Q: The target is a response regulator from a Chloroflexota bacterium, possibly just one domain: MPTKKAFVVDDNRNSAEVLSKMLMMLDIEPLICLGPREAIQRLSGDLPDVILLDVNMPGISGLEVVRYIRRDPRIANLPVIIVSSDAQTIEVANAISAGANVFLPKPVNFENLELALKDALAP
The starting design is a helical minibinder: SKRELLERRKERFQRKREEFLEAYRRVEETGTKRDRRRLQRASRSATQAFRAFAAQYDEAAEEENDEELQRIMREVAKEIVEVQSLKMKANA

Backbone model:
Amino acid sequence: MPTKKAFVVDDNRNSAEVLSKMLMMLDIEPLICLGPREAIQRLSGDLPDVILLDVNMPGISGLEVVRYIRRDPRIANLPVIIVSSDAQTIEVANAISAGANVFLPKPVNFENLELALKDALAP
Amino acid sequence: SKRELLERRKERFQRKREEFLEAYRRVEETGTKRDRRRLQRASRSATQAFRAFAAQYDEAAEEENDEELQRIMREVAKEIVEVQSLKMKANA
Repeated sequence: MPTKKAFVVDDNRNSAEVLSKMLMMLDIEPLICLGPREAIQRLSGDLPDVILLDVNMPGISGLEVVRYIRRDPRIANLPVIIVSSDAQTIEVANAISAGANVFLPKPVNFENLELALKDALAP
Repeated sequence: SKRELLERRKERFQRKREEFLEAYRRVEETGTKRDRRRLQRASRSATQAFRAFAAQYDEAAEEENDEELQRIMREVAKEIVEVQSLKMKANA
């Protein structure tokens, strides 16, 4: 069975590494992107099965990356999980409106990550 | 008008939300693969209807974003967040 792959997009390396370790425990191969520009650049190449996007990044927010993905027909159906410490109702609705498949509030733990991946990867 | 279209899209979303809630109840009752597939389809349908509503909300708000539009958005936001929460819970 081919291993599923994930991009982990977060400008904080430690946060990205913690999330990546959880993904590896779920048999998902992570690739860390330390910002939105690196993520967009890598989306021009081999695609992951899912992308996990932190919302609050300098310059370009995670929601702007979601909109970029949804506007490009080649990658428009890529499963997107938005990760955010701001879980107010309107912020969750904004993430869904931008095109996120799943909103995952921080703190991320193994159980809520597994449920989010199951939802985002469902056929 | 933009307000009339917004109301129609809100109503469509709310009908799709009702279909989703019925599918969720069936999964709770039966747990079958067939009912879980129906839930996933209903979830996608409700989400697509919400996004159509949200796009129309943005157009209406560009023209005049008054308290009634904001109240409508707050109501619908609570409803889509409920759908997302139940969708995720159904995977447990």
Where do they meet?

A: The binder's second and third helices lie across the target's helix at Thr89 to Ser97, the loop and strand at Gly99 to Phe103, and the final helix and tail at Leu115 to Pro123. All structures and binding effects here come from computation rather than measurement. Substituted residues are the binder's, and the partners they touch are the target's. Each candidate is built on the incumbent, the best design so far.

Q: Ala54 grazes Ser97, Met73 rests on Ile90, and Ala77 skims Thr89, Ile90 and Ala93. Would Ala54→Leu/Met73→Phe/Ala77→Trp outcompete the starting design?

A: No, it is predicted to lose badly. No reliable binding arrangement emerges. Enlarging two alanines that already reach the target may leave the helices no room to settle.

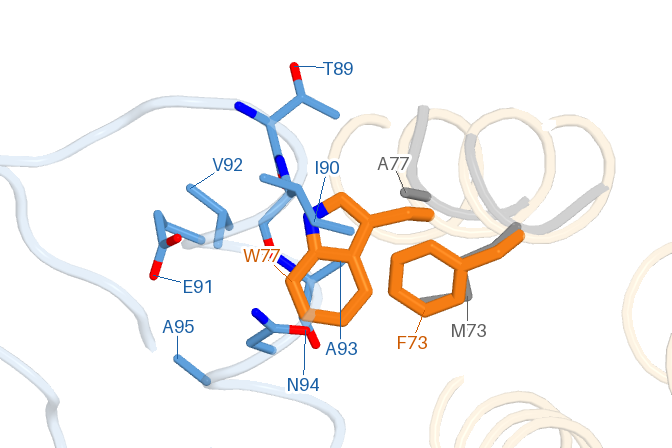
Ala77→Trp/Met73→Phe overlaid on the starting pose near target Thr89 to Ala95, with old side chains gray, new ones orange and target residues blue. The close-ups each come from a single predicted structure, whose polar contacts are dashed; the text counts only contacts that most of the models share.

Q: Gln40 brushes Asp119, Ala122 and Pro123, Met73 meets Ile90, and Met88 lies against Leu115 and Ala116. What's the verdict on Gln40→Phe/Met73→Leu/Met88→Tyr?

A: Unfavourable, with much weaker predicted binding. Phe40 reaches Leu115 and Asp119, Leu73 finds no lasting partner, and Tyr88 hydrogen-bonds to Phe103's backbone while spreading onto Leu104, Pro105 and Asn112. But binder Ile80 leaves Ala93 and Gln84 leaves Ile96, so the new rings may displace the central packing.

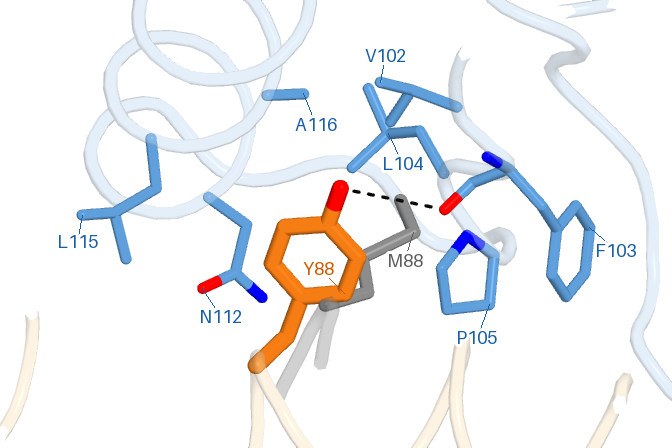
Met88→Tyr near target Phe103, Pro105 and Leu115, with the old binder overlaid on the new pose.

Q: Gln40 is peripheral, Arg44 hydrogen-bonds to Pro123's backbone, and Met73 covers Ile90. Is Gln40→Met/Arg44→Gln/Met73→Arg worth synthesizing for tighter binding?

A: No, it is predicted to bind worse. Met40 and Gln44 hardly reach the target, and Arg73 trades Ile90 for a hydrogen bond to Asn94. Binder Lys87 also loses its bond to Asn101. The new polar link may not repay these losses.

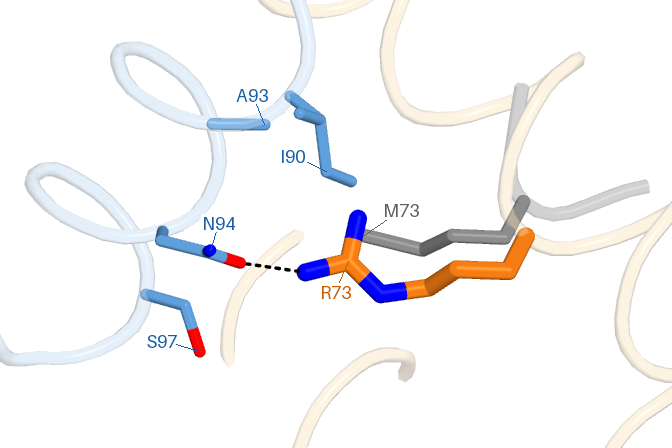
Met73→Arg beside target Ile90 and Asn94.

Q: Arg44 bonds to Pro123, Lys87 bonds to Asn101's backbone and forms a salt bridge with Asp119, and binder Ala92 grazes Leu115. Assume Arg44→Phe/Lys87→Arg/Ala92→Arg were introduced. Is binding predicted to drop?

A: No, it is predicted to stay about level, and the starting design remains the incumbent. Phe44 has no steady partner, Arg87 keeps lysine's links, and Arg92 adds a salt bridge to Glu111. Either these edge contacts matter little or they cancel out.

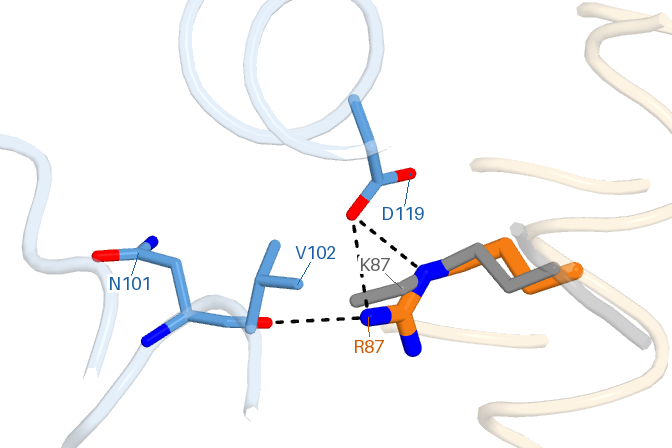
Lys87→Arg with target Asn101, Val102 and Asp119.

Q: Val81 sits on Thr89 and Val92, Gln84 on Ile96, and Lys87 links Asn101 and Asp119. Is Val81→Leu/Gln84→Val/Lys87→Arg harmful or helpful?

A: Very harmful, the predictions suggest. All three keep their partners, so the contacts don't explain it. Arg87 appears in the preceding, neutral candidate, which casts suspicion on the fit at 81 or 84.

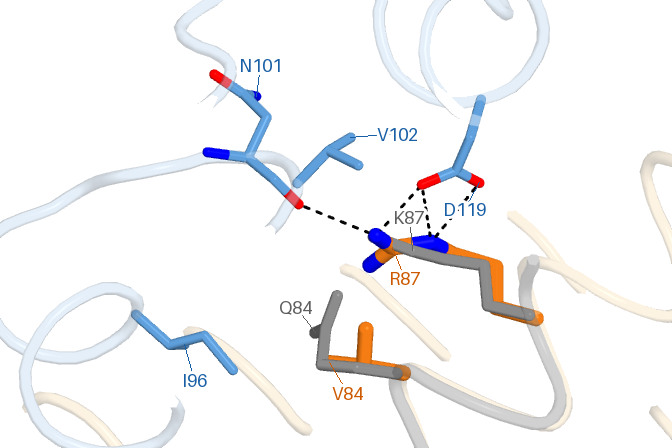
Lys87→Arg/Gln84→Val near target Ile96, Asn101 and Asp119.

Q: Phe50 covers Ala93, Ile96 and Ser97, and Ala77 just reaches the same helix. Choose one label for Phe50→Arg/Ala77→Val: beneficial, detrimental, or neutral.

A: Detrimental, and strongly so in the prediction. The complex has no convincing pose. Arginine puts a charge on a largely nonpolar patch, and valine adds branching where space may be short. Either could be responsible.

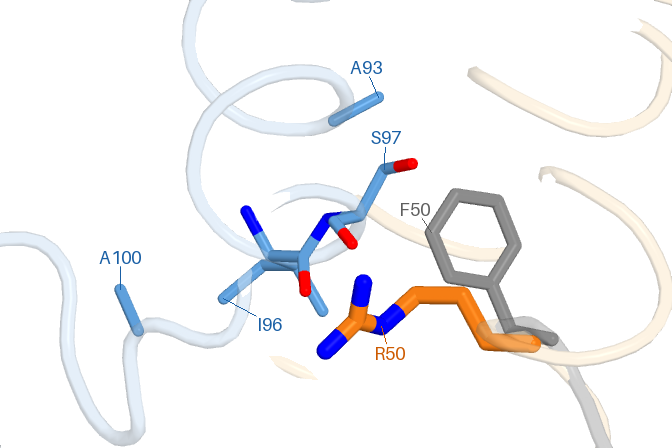
Phe50→Arg overlaid on the incumbent's pose near target Ala93, Ile96 and Ser97.

Q: Arg51 hydrogen-bonds to the backbone of Ile96, Gly99 and Ala100, Met73 touches Ile90, and Lys78 leans on Thr89. Would Arg51→Trp/Met73→Asp/Lys78→His outcompete the incumbent?

A: No, it is expected to fall far behind, and its placement is uncertain. Arginine can donate hydrogen bonds to several carbonyls where a helix ends, which tryptophan cannot match. Aspartate is also an unlikely partner for Ile90.

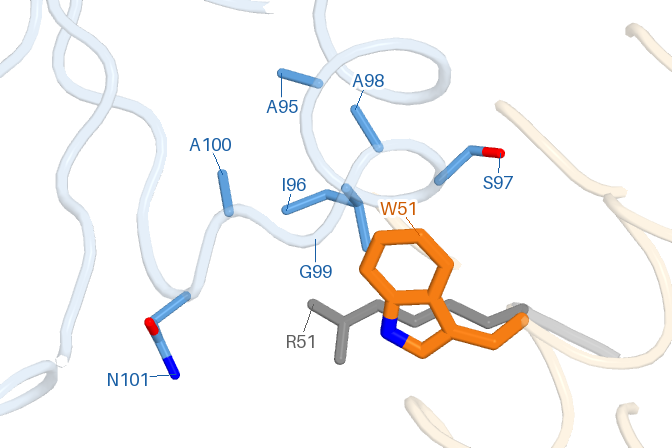
Arg51→Trp overlaid on the incumbent's pose near target Ile96 to Ala100.

Q: Gln40 lightly touches Asp119, Ala122 and Pro123, and Met88 contacts Leu115 and Ala116. What's the verdict on Gln40→Arg/Met88→Val?

A: Favourable: predicted binding improves, and this becomes the incumbent. Arg40 rests on Ala122, and Val88 on Leu115 and Asp119. Binder Asn91 gains a hydrogen bond to Leu115's backbone, and binder Ala92 settles against that residue. A shorter side chain at 88 may let the helix end approach, though Arg40 could share the credit.

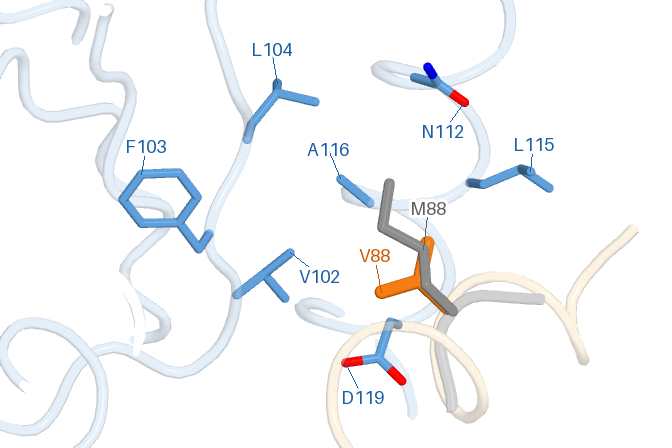
Met88→Val near target Leu115, Ala116 and Asp119.

Q: Ile80 lies on Ala93, while Asn91 bonds to Leu115 and touches Lys118. Is Ile80→His/Asn91→His worth making for tighter binding?

A: No, it is predicted to bind far worse. His91 hydrogen-bonds to Asp119 instead of Leu115, His80 only skims the target helix, and binder Phe50 loses Ile96. A polar ring at 80 plausibly disturbs the nonpolar centre.

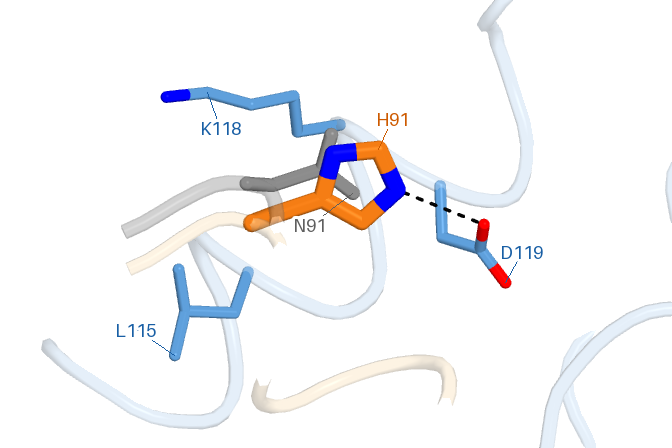
Asn91→His with target Leu115, Lys118 and Asp119.

Q: Arg40 touches Ala122, and Asn91 holds Leu115 and Lys118. Assume Arg40→Met/Asn91→Pro were introduced. Should binding drop?

A: Yes, it is predicted to drop. Met40 spreads over Lys118, Asp119 and Ala122, but Pro91 has no stable contact, and binder Val88 and Met73 lose their partners. Proline lacks a backbone NH and may distort the helix end.

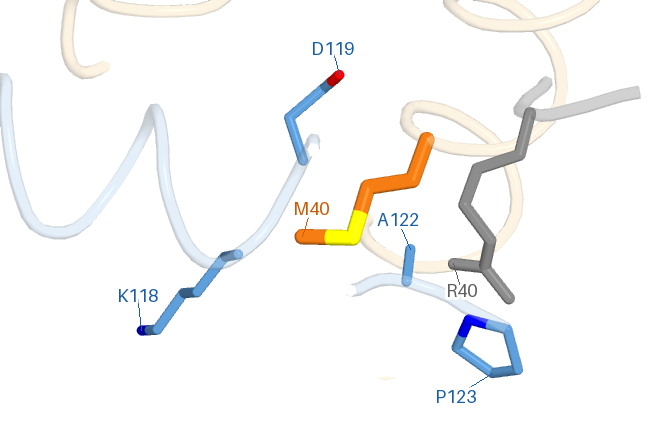
Arg40→Met near target Lys118, Asp119 and Ala122.

Q: Arg44 bonds to Pro123, Arg51 to Ile96 and Ala100, and Val88 nestles against Leu115 and Asp119. Is Arg44→Ile/Arg51→Lys/Val88→Arg harmful or helpful?

A: Markedly harmful, as modelled. Ile44 disengages, Lys51 touches Ser97 without the backbone bonds, and Arg88 hardly meets Asp119. Binder Lys87 and Asn91 lose their bonds to Asn101 and Leu115. Positive charge alone seems insufficient at 51, and arginine may be too long at 88.

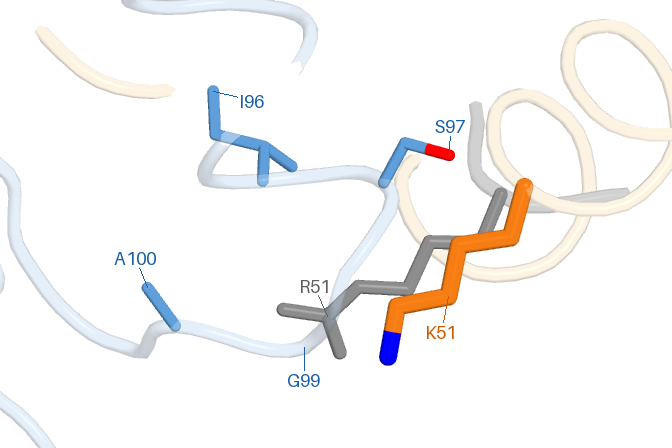
Arg51→Lys near target Ile96, Ser97, Gly99 and Ala100.

Q: Arg51 grips the backbone around Gly99, Lys87 links Asn101 and Asp119, and binder Ala92 touches Leu115. Which label fits Arg51→Leu/Lys87→Gly/Ala92→Ser: beneficial, detrimental, or neutral?

A: Detrimental, by a wide predicted margin, with no dependable pose. Neither leucine nor glycine offers side-chain hydrogen bonds, so two polar anchors presumably go at once. Glycine may also loosen the helix.

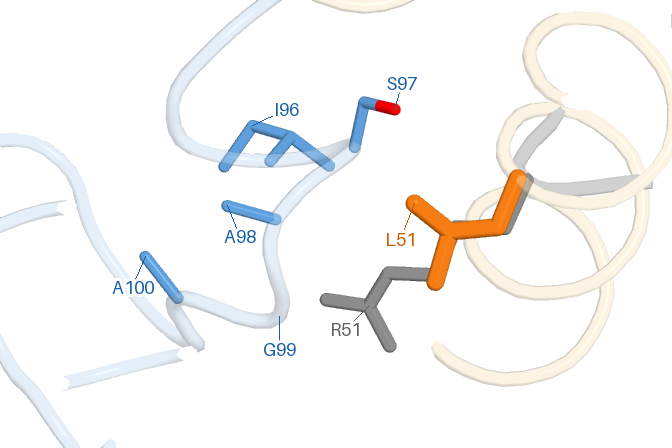
Arg51→Leu overlaid on the incumbent's pose near target Ile96 to Ala100.

Q: Arg40 meets Ala122, Phe50 spans Ala93, Ile96 and Ser97, and Lys87 pairs with Asn101 and Asp119. Would Arg40→Asn/Phe50→Leu/Lys87→Arg outcompete the incumbent?

A: No, it is predicted to lose heavily. Arg87 preserves its links, but Asn40 loses touch, Leu50 only brushes Ile96 and Ser97, and binder Asn91 lets go of Leu115 and Lys118. Leucine may be too small to replace the flat ring.

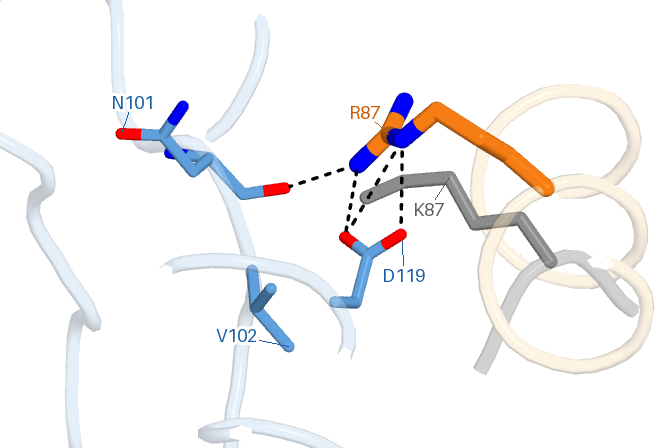
Lys87→Arg beside target Asn101, Val102 and Asp119.

Q: Met73 lies on Ile90, Gln84 on Ile96, and Val88 on Leu115 and Asp119. What's the verdict on Met73→Tyr/Gln84→His/Val88→Ile?

A: Favourable, with stronger predicted binding, so this is the new incumbent. Tyr73 keeps Ile90 and hydrogen-bonds to Asn94. His84 keeps Ile96, adds Val102 and Phe103, and bonds to the latter's backbone. Ile88 contacts Val102 and Asp119, while binder Ile80 gains Ile96 and Val81 gains Ala93. Adding polar bonds while extending the packing probably helps, though no substitution is isolated.

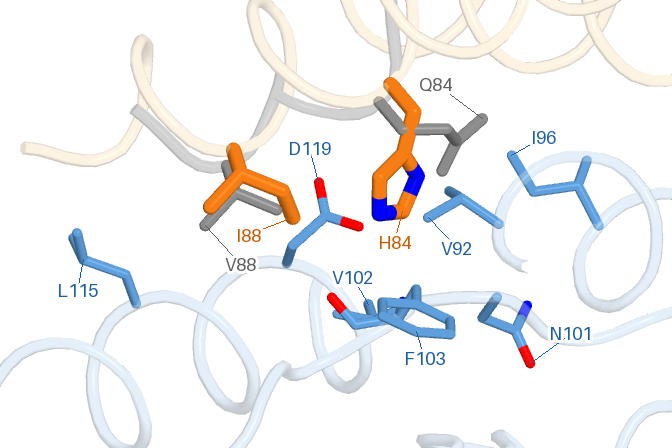
Gln84→His/Val88→Ile near target Ile96, Val102, Phe103 and Asp119.

Q: Phe50 rests on Ala93, Ile96 and Ser97, and Ala77 grazes Thr89, Ile90 and Ala93. Is Phe50→His/Ala77→Glu worth synthesizing?

A: No, predicted binding is far weaker, and no trustworthy arrangement appears. Histidine is smaller and more polar than phenylalanine, and glutamate may bury an unpaired charge in a tight space.

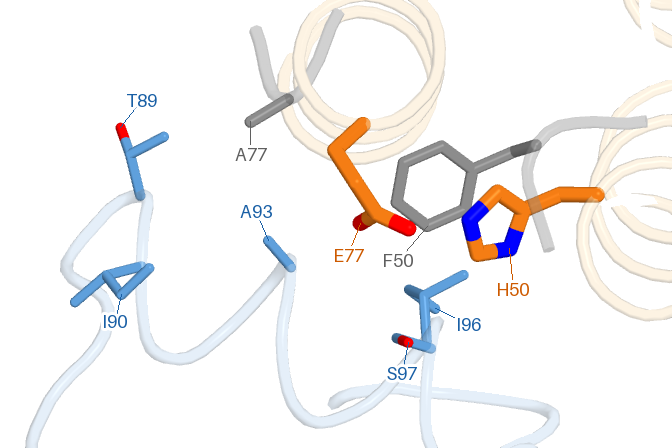
Phe50→His/Ala77→Glu overlaid on the incumbent's pose near target Thr89, Ile90, Ala93 and Ile96.

Q: Arg44 now only grazes Pro123, Tyr73 engages Ile90 and Asn94, and Asn91 bonds to Leu115 and Lys118 while touching Asp119. With Arg44→Glu/Tyr73→Phe/Asn91→Lys, is binding predicted to drop?

A: No, it is predicted to stay roughly level, so the incumbent stands. Glu44 has no steady partner, Phe73 keeps Ile90, and Lys91 retains its backbone bond to Lys118 and contact with Asp119. The lost bonds to Asn94 and Leu115 therefore look dispensable, unless other changes compensate.

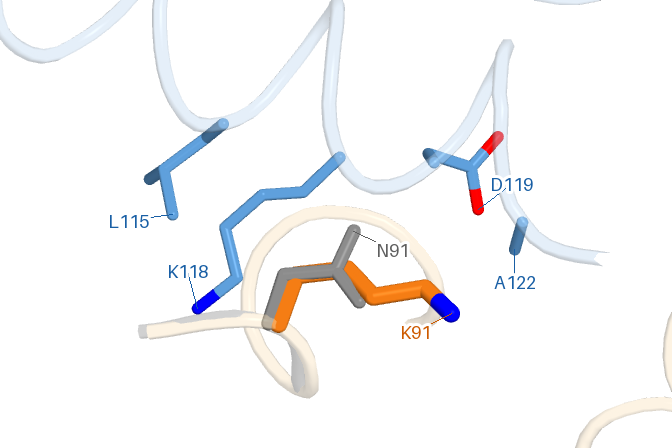
Asn91→Lys near target Leu115, Lys118 and Asp119.

Q: Arg51 bonds to Ile96, Gly99 and Ala100, and Asn91 meets Leu115, Lys118 and Asp119. Is Arg51→Asn/Asn91→Glu harmful or helpful?

A: Harmful, according to the prediction. Asn51 only skims Ile96 and Ser97, apparently too short for the backbone bonds. Glu91 keeps the Lys118 bond but brings a negative charge near Asp119, which may repel it. Binder Phe50 and Ile80 both lose Ala93.

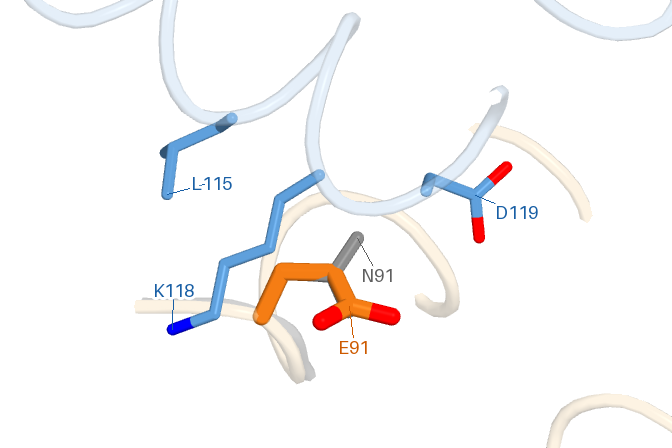
Asn91→Glu beside target Leu115, Lys118 and Asp119.

Q: Which design is best overall?

A: The one carrying Gln40→Arg/Met73→Tyr/Gln84→His/Met88→Ile. It is predicted to bind far better than the start, with a confidently modelled interface: SKRELLERRKERFQRKREEFLEAYRRVEETGTKRDRRRLRRASRSATQAFRAFAAQYDEAAEEENDEELQRIYREVAKEIVEVHSLKIKANA

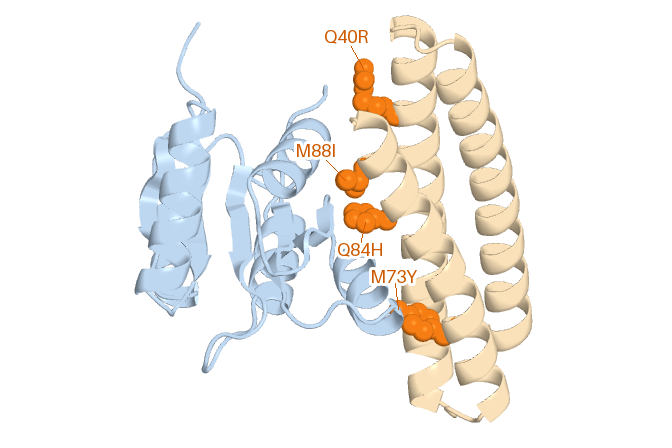
The final complex, with the target pale blue, the binder pale orange and side chains differing from the start as orange spheres.

Q: What does this target want from a binder?

A: The predictions favour close, largely nonpolar packing on the target's Thr89 to Ser97 helix, supplied by binder Phe50, Ile80 and Val81, with a small Ala77 and an aromatic ring at 73 over Ile90. Beside that, they favour polar groups that reach exposed target backbone: Arg51 at Ile96, Gly99 and Ala100, His84 at Phe103, and lysine or arginine at 87, which joins Asn101 and pairs with Asp119. Position 88 seems to suit a compact, branched side chain such as valine or isoleucine. Position 91 appears to accept asparagine or lysine, while 44 looks permissive.

The predictions argue against replacing Phe50 or Arg51, enlarging Ala77, putting a polar ring at 80, tyrosine or arginine at 88, and proline or a negative charge at 91. Every candidate changes several residues together, so these preferences are inferences, and extra contacts at the edge are a poor guide when the central packing suffers.